The target is thioredoxin from the Terrabacteria group.

Target sequence: MAVEVREINGEELDQLVKQGKVLVDFYSKTCGPCKMLGFVLKDVAKSVGGVEIVTVDFDANKEAVEKYGVESYPTMIVFNDGQEVTRVKGLQQKPKIINMIG

Starting antibody Fv, numbered sequentially along each chain: VH: QVQLQQSGPRLVRPSQTLSLTCAISGDSITNMYAFWSWIRQSPSRGLEWLGRTLYDLEFRNDYAVSVKSRITVNPDTSRNQFTLQLNSVTPEDTALYYCARVYLEIEGTGEYLDYWGQGTLVTVSS VL: QSALTQPASVSGSPGQSITISCTGTSSDIGASNDVSWYQQHPDKAPKVLLYEVSKRPSGVSSRFSGSKSGNTASLTISGLQAEDQADYHCSSVDRKGRTVFGGGTKLTVL

Predicted complex (target, then binder):
């Protein structure tokens, strides 16, 4: 039931979002709110299933940032079978993130 | 109206453990929009970040490389405080020690040290 | 050895503008806008002036402004006043997510 949060690049993200449910967190290593969100996502991953939870480094994946229209970090986007369902900017609490996953 | 109140000894002998406490009022040590830090200041090195703790279902620590073999930060939720322990001190650990809160912007990217303790000058001397 | 480089001292006369520099690397100041400035009067804890290069927390005078170009951030104090005499510290976050500080700059108001 538990999932594991893993870091991927933009090319991996492109493939991953084609099927199933994916939550991606675009983050920066220098960002305090991003660091906290990373820990919150690890806690969410212990409580959910049926979703791939991944992180993408905003500073290292500029093509993906541009492609997905990510304007700031942290930004979470939920995809279902290739379609973006929702996105949110900023640090969020566990209940909100679980609700976004659905 | 967050306040950080420091306590602890001002004189420590070489090879002993330096131990300081930072008591928090007006906020909770489990606040997810904050980190809790220890910083020291000396004339030769200026401000030096030592480490921090943060709470997300459990406490998570990180430490500066320069002290990581000797430092522990101990949060205490029942007393709403956190303690610095620095082992095996030498005179080079003589400094003015501060605790401080790192504020994390809600729905933003910014962070900064918004509340500081009053400071504790610790002298390491025989 | 500070991770960020500041001049040891600067001086100015009342009413003038002065600028304090803070130079890091492409891994900290050059990589993101996570730059803060702190003012410290003698025997007092530091107080934040700016964060994210140029944002002012509530209550900080607009006489304090910030900018960044490449690996160098700058604090500018306009309309210099006697009470601006203090130490000024820059800060950033490195790629390991750890806070780093400059060596500090002593501002003397002549």
């Amino acid at each position: 039931m538990a999932v594991e949060v893993r870091e991927i690049n933009g090319e991996e993200l492109d493939q991953l979002v084609k099927q199933g449910k994916v939550l991606v967190d675009f983050y920066s290593k220098t960002c305090g709110p991003c660091k906290m969100l990373g820990f919150v996502l690890k806690d969410v991953a212990k409580s959910v299933g049926g979703v791939e939870i991944v992180t993408v480094d905003f500073d290292a994946n500029k093509e993906a940032v541009e492609k997905y229209g990510v304007e700031s970090y942290p930004t979470m986007i939920v995809f279902n079978d290739g379609q973006e369902v929702t996105r949110v900017k900023g640090l969020q609490q566990k209940p909100k993130i679980i609700n976004m996953i659905g | 109206q967050v306040q950080l109140q420091q306590s602890g000894p001002r004189l420590v002998r070489p090879s002993q453990t330096l131990s300081l406490t930072c008591a928090i009022s007006g906020d909770s040590i489990t606040n997810m929009y904050a980190f809790w830090s220890w910083i020291r200041q000396s004339p030769s090195r200026g401000l030096e970040w030592l480490g921090r703790t943060l709470y997300d279902l459990e406490f998570r620590n990180d430490y500066a490389v320069s002290v990581k073999s000797r430092i522990t930060v101990n949060p205490d939720t029942s007393r709403n405080q956190f303690t610095l322990q620095l082992n095996s001190v030498t005179p080079e650990d003589t400094a003015l020690y501060y605790c401080a809160r790192v504020y994390l912007e809600i729905e933003g990217t910014g962070e900064y040290l918004d509340y500081w303790g009053q400071g504790t000058l610790v002298t390491v001397s025989s | 050895q500070s991770a960020l480089t500041q001049p040891a001292s600067v001086s100015g006369s009342p009413g003038q503008s002065i600028t304090i520099s803070c130079t890091g690397t492409s891994s900290d100041i050059g990589a993101s806008n996570d730059v803060s400035w702190y003012q410290q009067h003698p025997d007092k804890a530091p107080k934040v002036l700016l964060y994210e290069v140029s944002k002012r927390p509530s209550g900080v005078s607009s006489r304090f402004s910030g900018s960044k170009s490449g690996n160098t951030a700058s604090l500018t104090i306009s309309g210099l006043q006697a009470e601006d005499q203090a130490d000024y510290h820059c800060s950033s976050v490195d790629r390991k997510g750890r806070t780093v500080f400059g060596g500090g700059t002593k501002l003397t108001v002549l």

All structures and outcomes here come from computational predictions of the binding interface, not from measurements.

Trial 1 combines heavy-chain L57I and E111G, and the modelled interface deteriorates sharply against the starting design, which serves as the template until a variant surpasses it. In the template, Leu57 in CDR-H2 rests against target Asp43, and Glu111 in CDR-H3 hydrogen-bonds to the backbone of target Gly32. The variant cannot be placed reliably. Glycine has no side chain to make that bond, a plausible cause, although the two mutations are not separated.

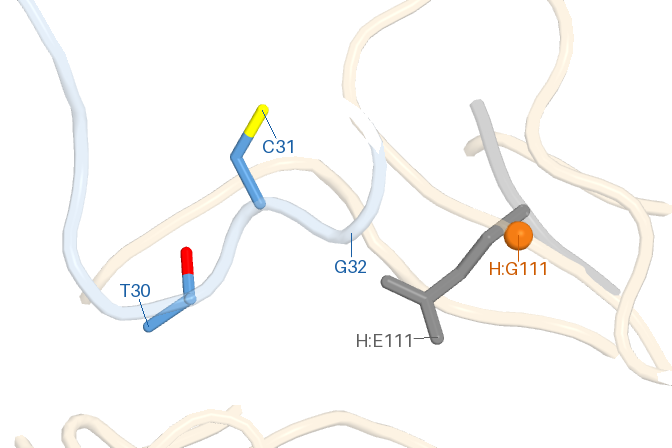
Heavy-chain E111G is overlaid on the template's pose near target Thr30, Cys31 and Gly32, with old side chains in gray, new ones in orange and the target in blue. Here and below, any dashes link polar atoms that lie close in one sampled model; some don't hold up in repeat predictions, and the text doesn't count them.

Trial 2 makes light-chain S27T in CDR-L1, leaving the modelled interface essentially unchanged. Ser27 only grazes target Thr30, and threonine finds no lasting partner, so the position appears peripheral. Some heavy-chain contacts with target Met36 and Asp43 drop away at no evident net cost. The template keeps serine.

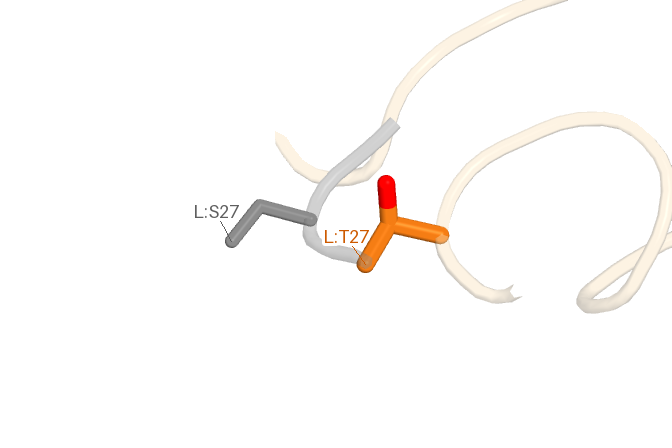
Light-chain S27T is shown with no target residue near enough to draw.

With heavy-chain F35I and light-chain V93L in trial 3, the modelled interface deteriorates severely. Phe35 in CDR-H1 lies against target Gly32, Lys35 and Met36, while Val93 in CDR-L3 meets target Thr30. No dependable pose emerges for the variant. Isoleucine may cover the helix less well than a flat ring does, but the light-chain mutation could also contribute.

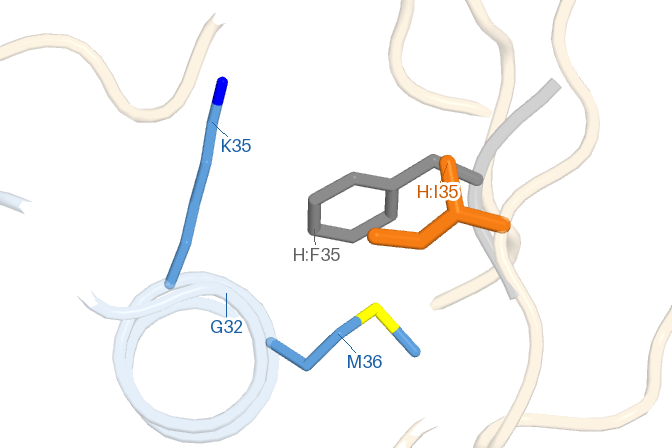
Heavy-chain F35I appears beside target Gly32, Lys35 and Met36.

Trial 4 trims two CDR-H3 side chains through heavy-chain E107D and T109S, and the modelled interface deteriorates greatly. Glu107 skims the target from Lys89 to Gln92, and Thr109 leans on target Tyr73. The new arrangement is uncertain, and these modest contacts do not explain so large a loss.

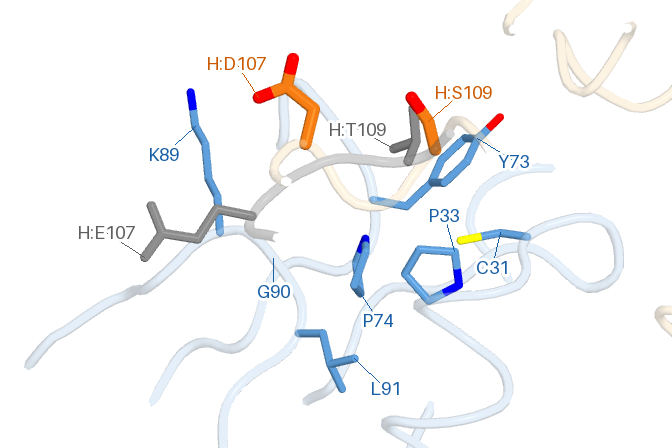
Heavy-chain E107D and T109S are overlaid on the template's pose near target Tyr73, Pro74 and Lys89 to Leu91.

In trial 5, heavy-chain L57V and L104I cause the modelled interface to deteriorate. Leu57 contacts target Asp43, and Leu104 in CDR-H3 fits against target Gly32, Pro33 and Met36. Both replacements branch closer to the backbone, which may spoil the fit, though the predicted pose is too uncertain to show this.

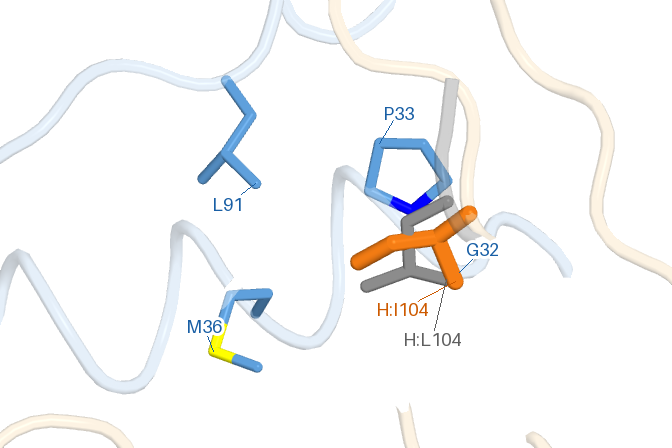
Heavy-chain L104I is drawn with target Gly32, Pro33, Met36 and Leu91.

Trial 6 introduces heavy-chain E107W and light-chain G97Y. The modelled interface deteriorates sharply. Glu107 has only glancing contacts, as does Gly97 in CDR-L3 beside target Lys29 and Lys35. The variant has no well-defined placement, perhaps because there is too little room for one or both aromatic side chains.

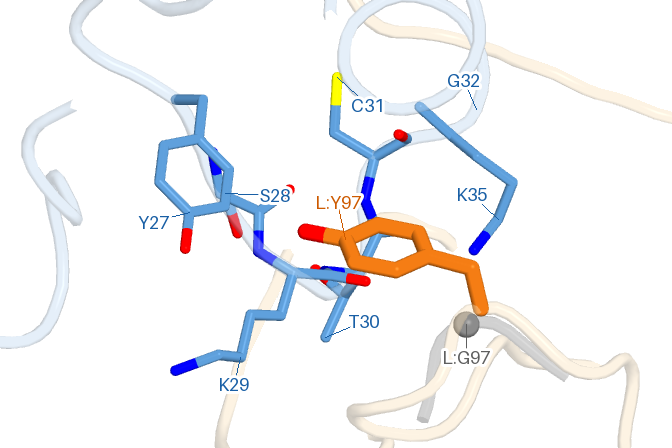
Light-chain G97Y is overlaid on the template's pose near target Tyr27 to Gly32 and Lys35.

Heavy-chain F35M stands alone in trial 7, and the modelled interface deteriorates. The ring's contacts with target Gly32, Lys35 and Met36 give way to an unresolved pose. Since methionine is also hydrophobic, the result suggests that aromatic shape and rigidity matter here, in keeping with trial 3.

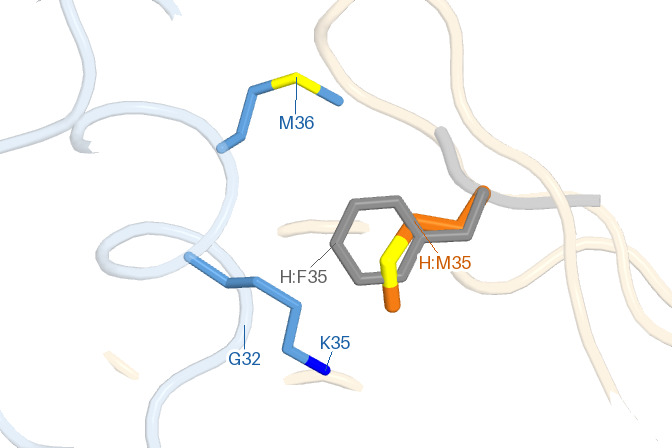
Heavy-chain F35M is shown with target Gly32, Lys35 and Met36.

Trial 8 tests heavy-chain D56I in CDR-H2, under which the modelled interface deteriorates severely. Asp56 touches target Phe39 and hydrogen-bonds to the backbone of target Val40, but sits near the like charge of target Asp43. Isoleucine removes that repulsion yet yields no trustworthy pose. Losing a hydrogen-bonding group, or adding a branch near the backbone, may outweigh the relief.

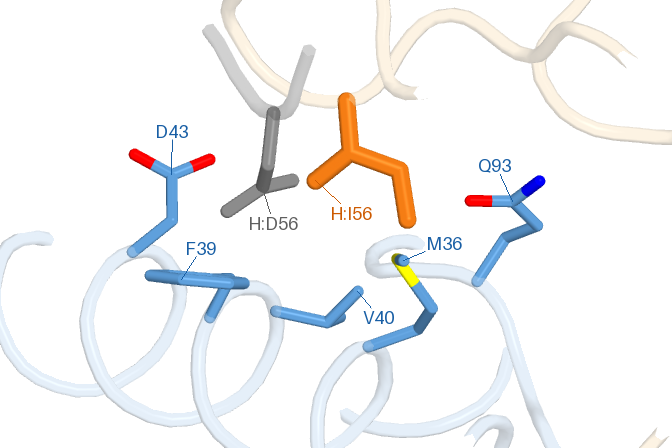
Heavy-chain D56I appears with target Met36, Phe39, Val40 and Asp43.

After heavy-chain M32V in trial 9, the modelled interface deteriorates. Met32 in CDR-H1 brushes target Met36, Val40 and Gln92, while valine's contacts cannot be assigned. Methionine's reach may be useful, but such light contacts offer little explanation.

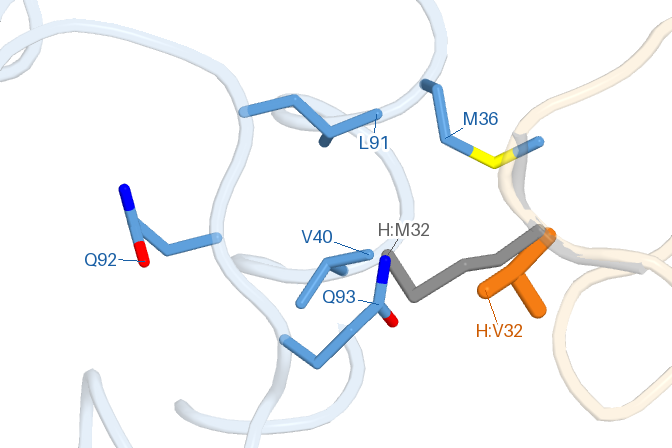
Heavy-chain M32V is drawn near target Met36, Val40 and Leu91 to Gln93.

Trial 10 makes light-chain S32N in CDR-L1, and the modelled interface holds about level. Serine's hydrogen bond to target Thr30 becomes a packing contact. Meanwhile, heavy-chain Tyr33 picks up target Met36 and Val40, and light-chain Arg95 reaches target Thr30, possibly offsetting the lost bond. The mutation is not retained.

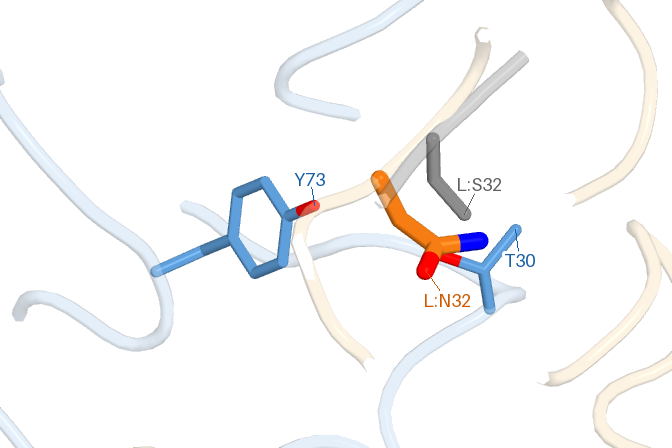
Light-chain S32N is shown beside target Thr30 and Tyr73.

Pairing heavy-chain R60S with E107V in trial 11 makes the modelled interface deteriorate. Arg60 in CDR-H2 lies against target Phe39, and Glu107 lightly touches the stretch around target Leu91. Serine is probably too short to replace arginine, but with two mutations and an uncertain pose the cause remains open.

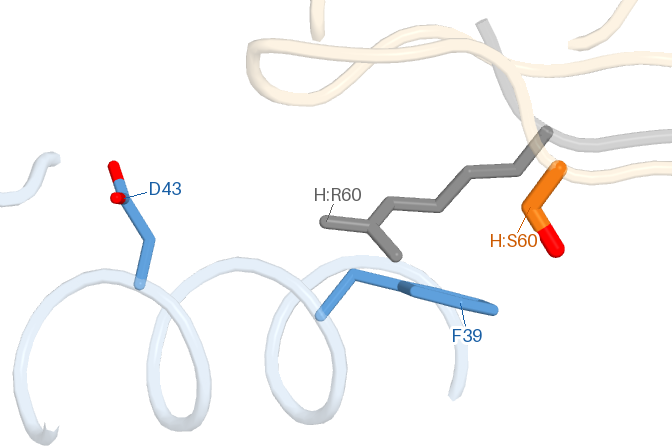
Heavy-chain R60S appears with target Phe39 and Asp43.

Trial 12 brings heavy-chain L104Y and E107K together, and the modelled interface deteriorates greatly. Tyrosine adds bulk where leucine fits against target Gly32, Pro33 and Met36, while lysine puts a positive charge near target Lys89. Crowding or repulsion could be responsible, but there is no reliable pose to distinguish them.

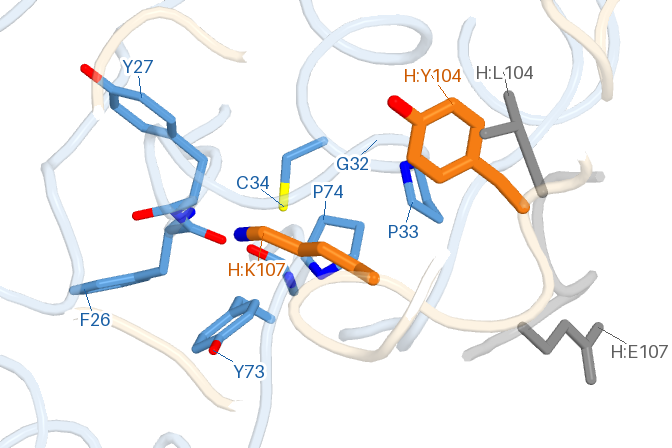
Heavy-chain L104Y and E107K are overlaid on the template's pose near target Gly32 to Cys34 and Tyr73 to Thr75.

In trial 13, heavy-chain T109G is the only mutation, and the modelled interface improves greatly. Threonine's packing against target Tyr73 is replaced by a backbone-to-backbone hydrogen bond with the same residue. Heavy-chain Tyr33 also gains a hydrogen bond to the backbone of target Leu91, and heavy-chain Arg52 no longer sits close to the like-charged target Lys35. Glycine's small size and flexibility probably allow CDR-H3 an approach that threonine, and perhaps the serine of trial 4, hinders. This variant becomes the template.

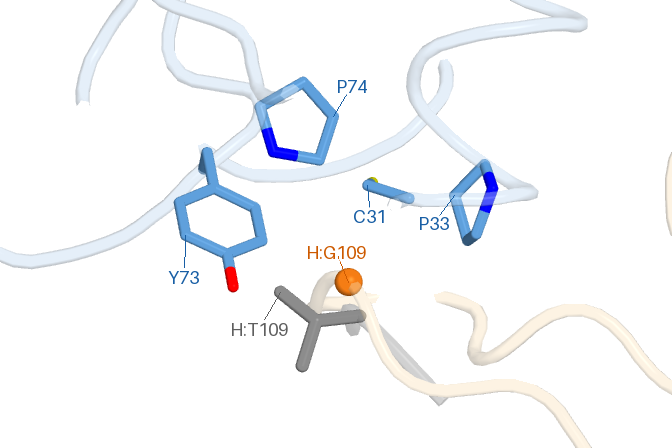
Heavy-chain T109G is drawn with target Cys31, Pro33, Tyr73 and Pro74.

Trial 14 adds light-chain D34Q and G97N, with which the modelled interface improves. Both old residues make only faint contact. Gln34 in CDR-L1 now settles against target Thr30, while Asn97 hydrogen-bonds to the backbone of target Lys29 and Cys31 and touches target Lys35. Neutral amides seem to suit this loop, although neither mutation can be credited alone. Heavy-chain Arg52 returns to the vicinity of target Lys35. Both mutations join the template.

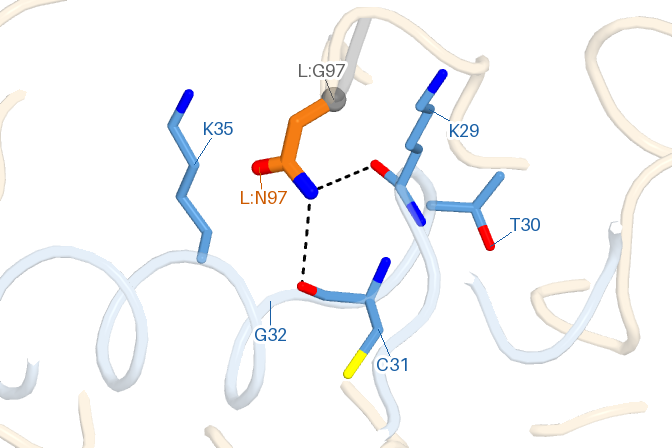
Light-chain G97N is shown beside target Lys29 to Gly32 and Lys35.

With heavy-chain G108V and light-chain A31H in trial 15, the modelled interface deteriorates. Val108 in CDR-H3 keeps faint contacts with target Pro33 and Tyr73 but loses those with Pro74 and Gly90. His31 in CDR-L1, like alanine, merely grazes target Thr30 and Asp59. Elsewhere on the heavy chain, Arg60 gains a salt bridge to target Asp43 and Ile106 a backbone hydrogen bond to target Leu91, while Tyr33 loses its bond to Leu91 and Phe35 its contact with target Lys35. The added bulk may shift the fit unfavorably. Neither mutation is kept.

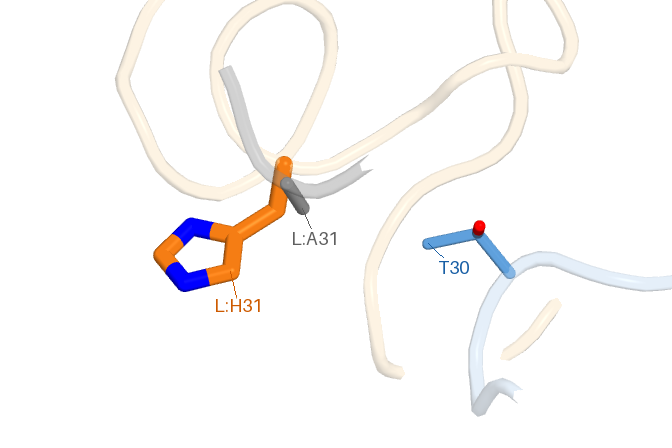
Light-chain A31H appears near target Thr30.

Trial 16 combines heavy-chain D56Y and light-chain V93H, and the modelled interface improves. Where Asp56 touches target Phe39 and faces the like charge of Asp43, tyrosine spreads across target Met36, Phe39, Val40 and Asp43 and hydrogen-bonds to that aspartate. His93 preserves valine's contact with target Thr30. Target Lys35 gains packing from heavy-chain Arg52 and Leu54 and a salt bridge with heavy-chain framework Asp62. In exchange, heavy-chain Phe35 leaves target Lys35 and Met36, and light-chain Asn97 loses its bond to target Lys29. Unlike isoleucine, tyrosine offers both a broad surface and a polar tip, which may explain the gain, though its effect is not isolated. Both mutations are kept.

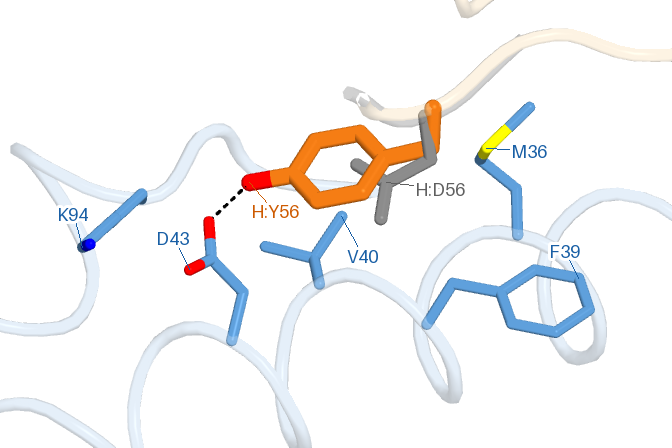
Heavy-chain D56Y is drawn with target Met36, Phe39, Val40, Asp43 and Lys94.

The best design carries heavy-chain D56Y and T109G with light-chain D34Q, V93H and G97N. Its modelled interface is confidently predicted and far better than that of the starting design.

Final sequence: VH: QVQLQQSGPRLVRPSQTLSLTCAISGDSITNMYAFWSWIRQSPSRGLEWLGRTLYYLEFRNDYAVSVKSRITVNPDTSRNQFTLQLNSVTPEDTALYYCARVYLEIEGGGEYLDYWGQGTLVTVSS VL: QSALTQPASVSGSPGQSITISCTGTSSDIGASNQVSWYQQHPDKAPKVLLYEVSKRPSGVSSRFSGSKSGNTASLTISGLQAEDQADYHCSSHDRKNRTVFGGGTKLTVL

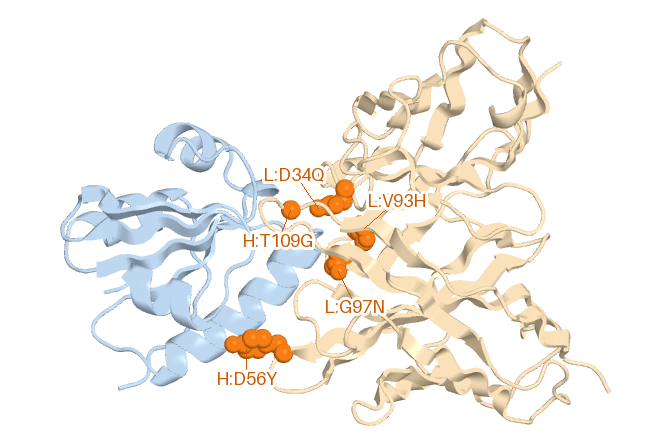
The whole final complex shows the target in pale blue and the binder in pale orange, with side chains that differ from the start as orange spheres.

Along the target's helical face from Gly32 to Asp43, the predictions favor well-fitted hydrophobic side chains with polar support. On the heavy chain, these are Phe35, Leu54, Leu104 and a hydrogen-bonding aromatic at position 56, backed by the long side chains of Met32 and Arg60. Heavy-chain Glu111 supplies a hydrogen bond to the backbone of target Gly32, and Asp62 a countercharge for target Lys35.

On the neighboring target loops, the predictions favor hydrogen bonds to exposed backbone: heavy-chain Gly109 with Tyr73, heavy-chain Tyr33 with Leu91, and light-chain Asn97 with Thr30 in the final design. Polar light-chain residues at positions 32, 34 and 93 also surround target Thr30.

The predictions disfavor replacing the ring at heavy-chain position 35, and placing valine at heavy-chain 32 or isoleucine at heavy-chain 56. Paired mutations give less certain grounds for avoiding changes to heavy-chain Leu57, Leu104, Glu107 and Gly108, shorter side chains at heavy-chain 60 and 111, and a bulky aromatic at light-chain 97.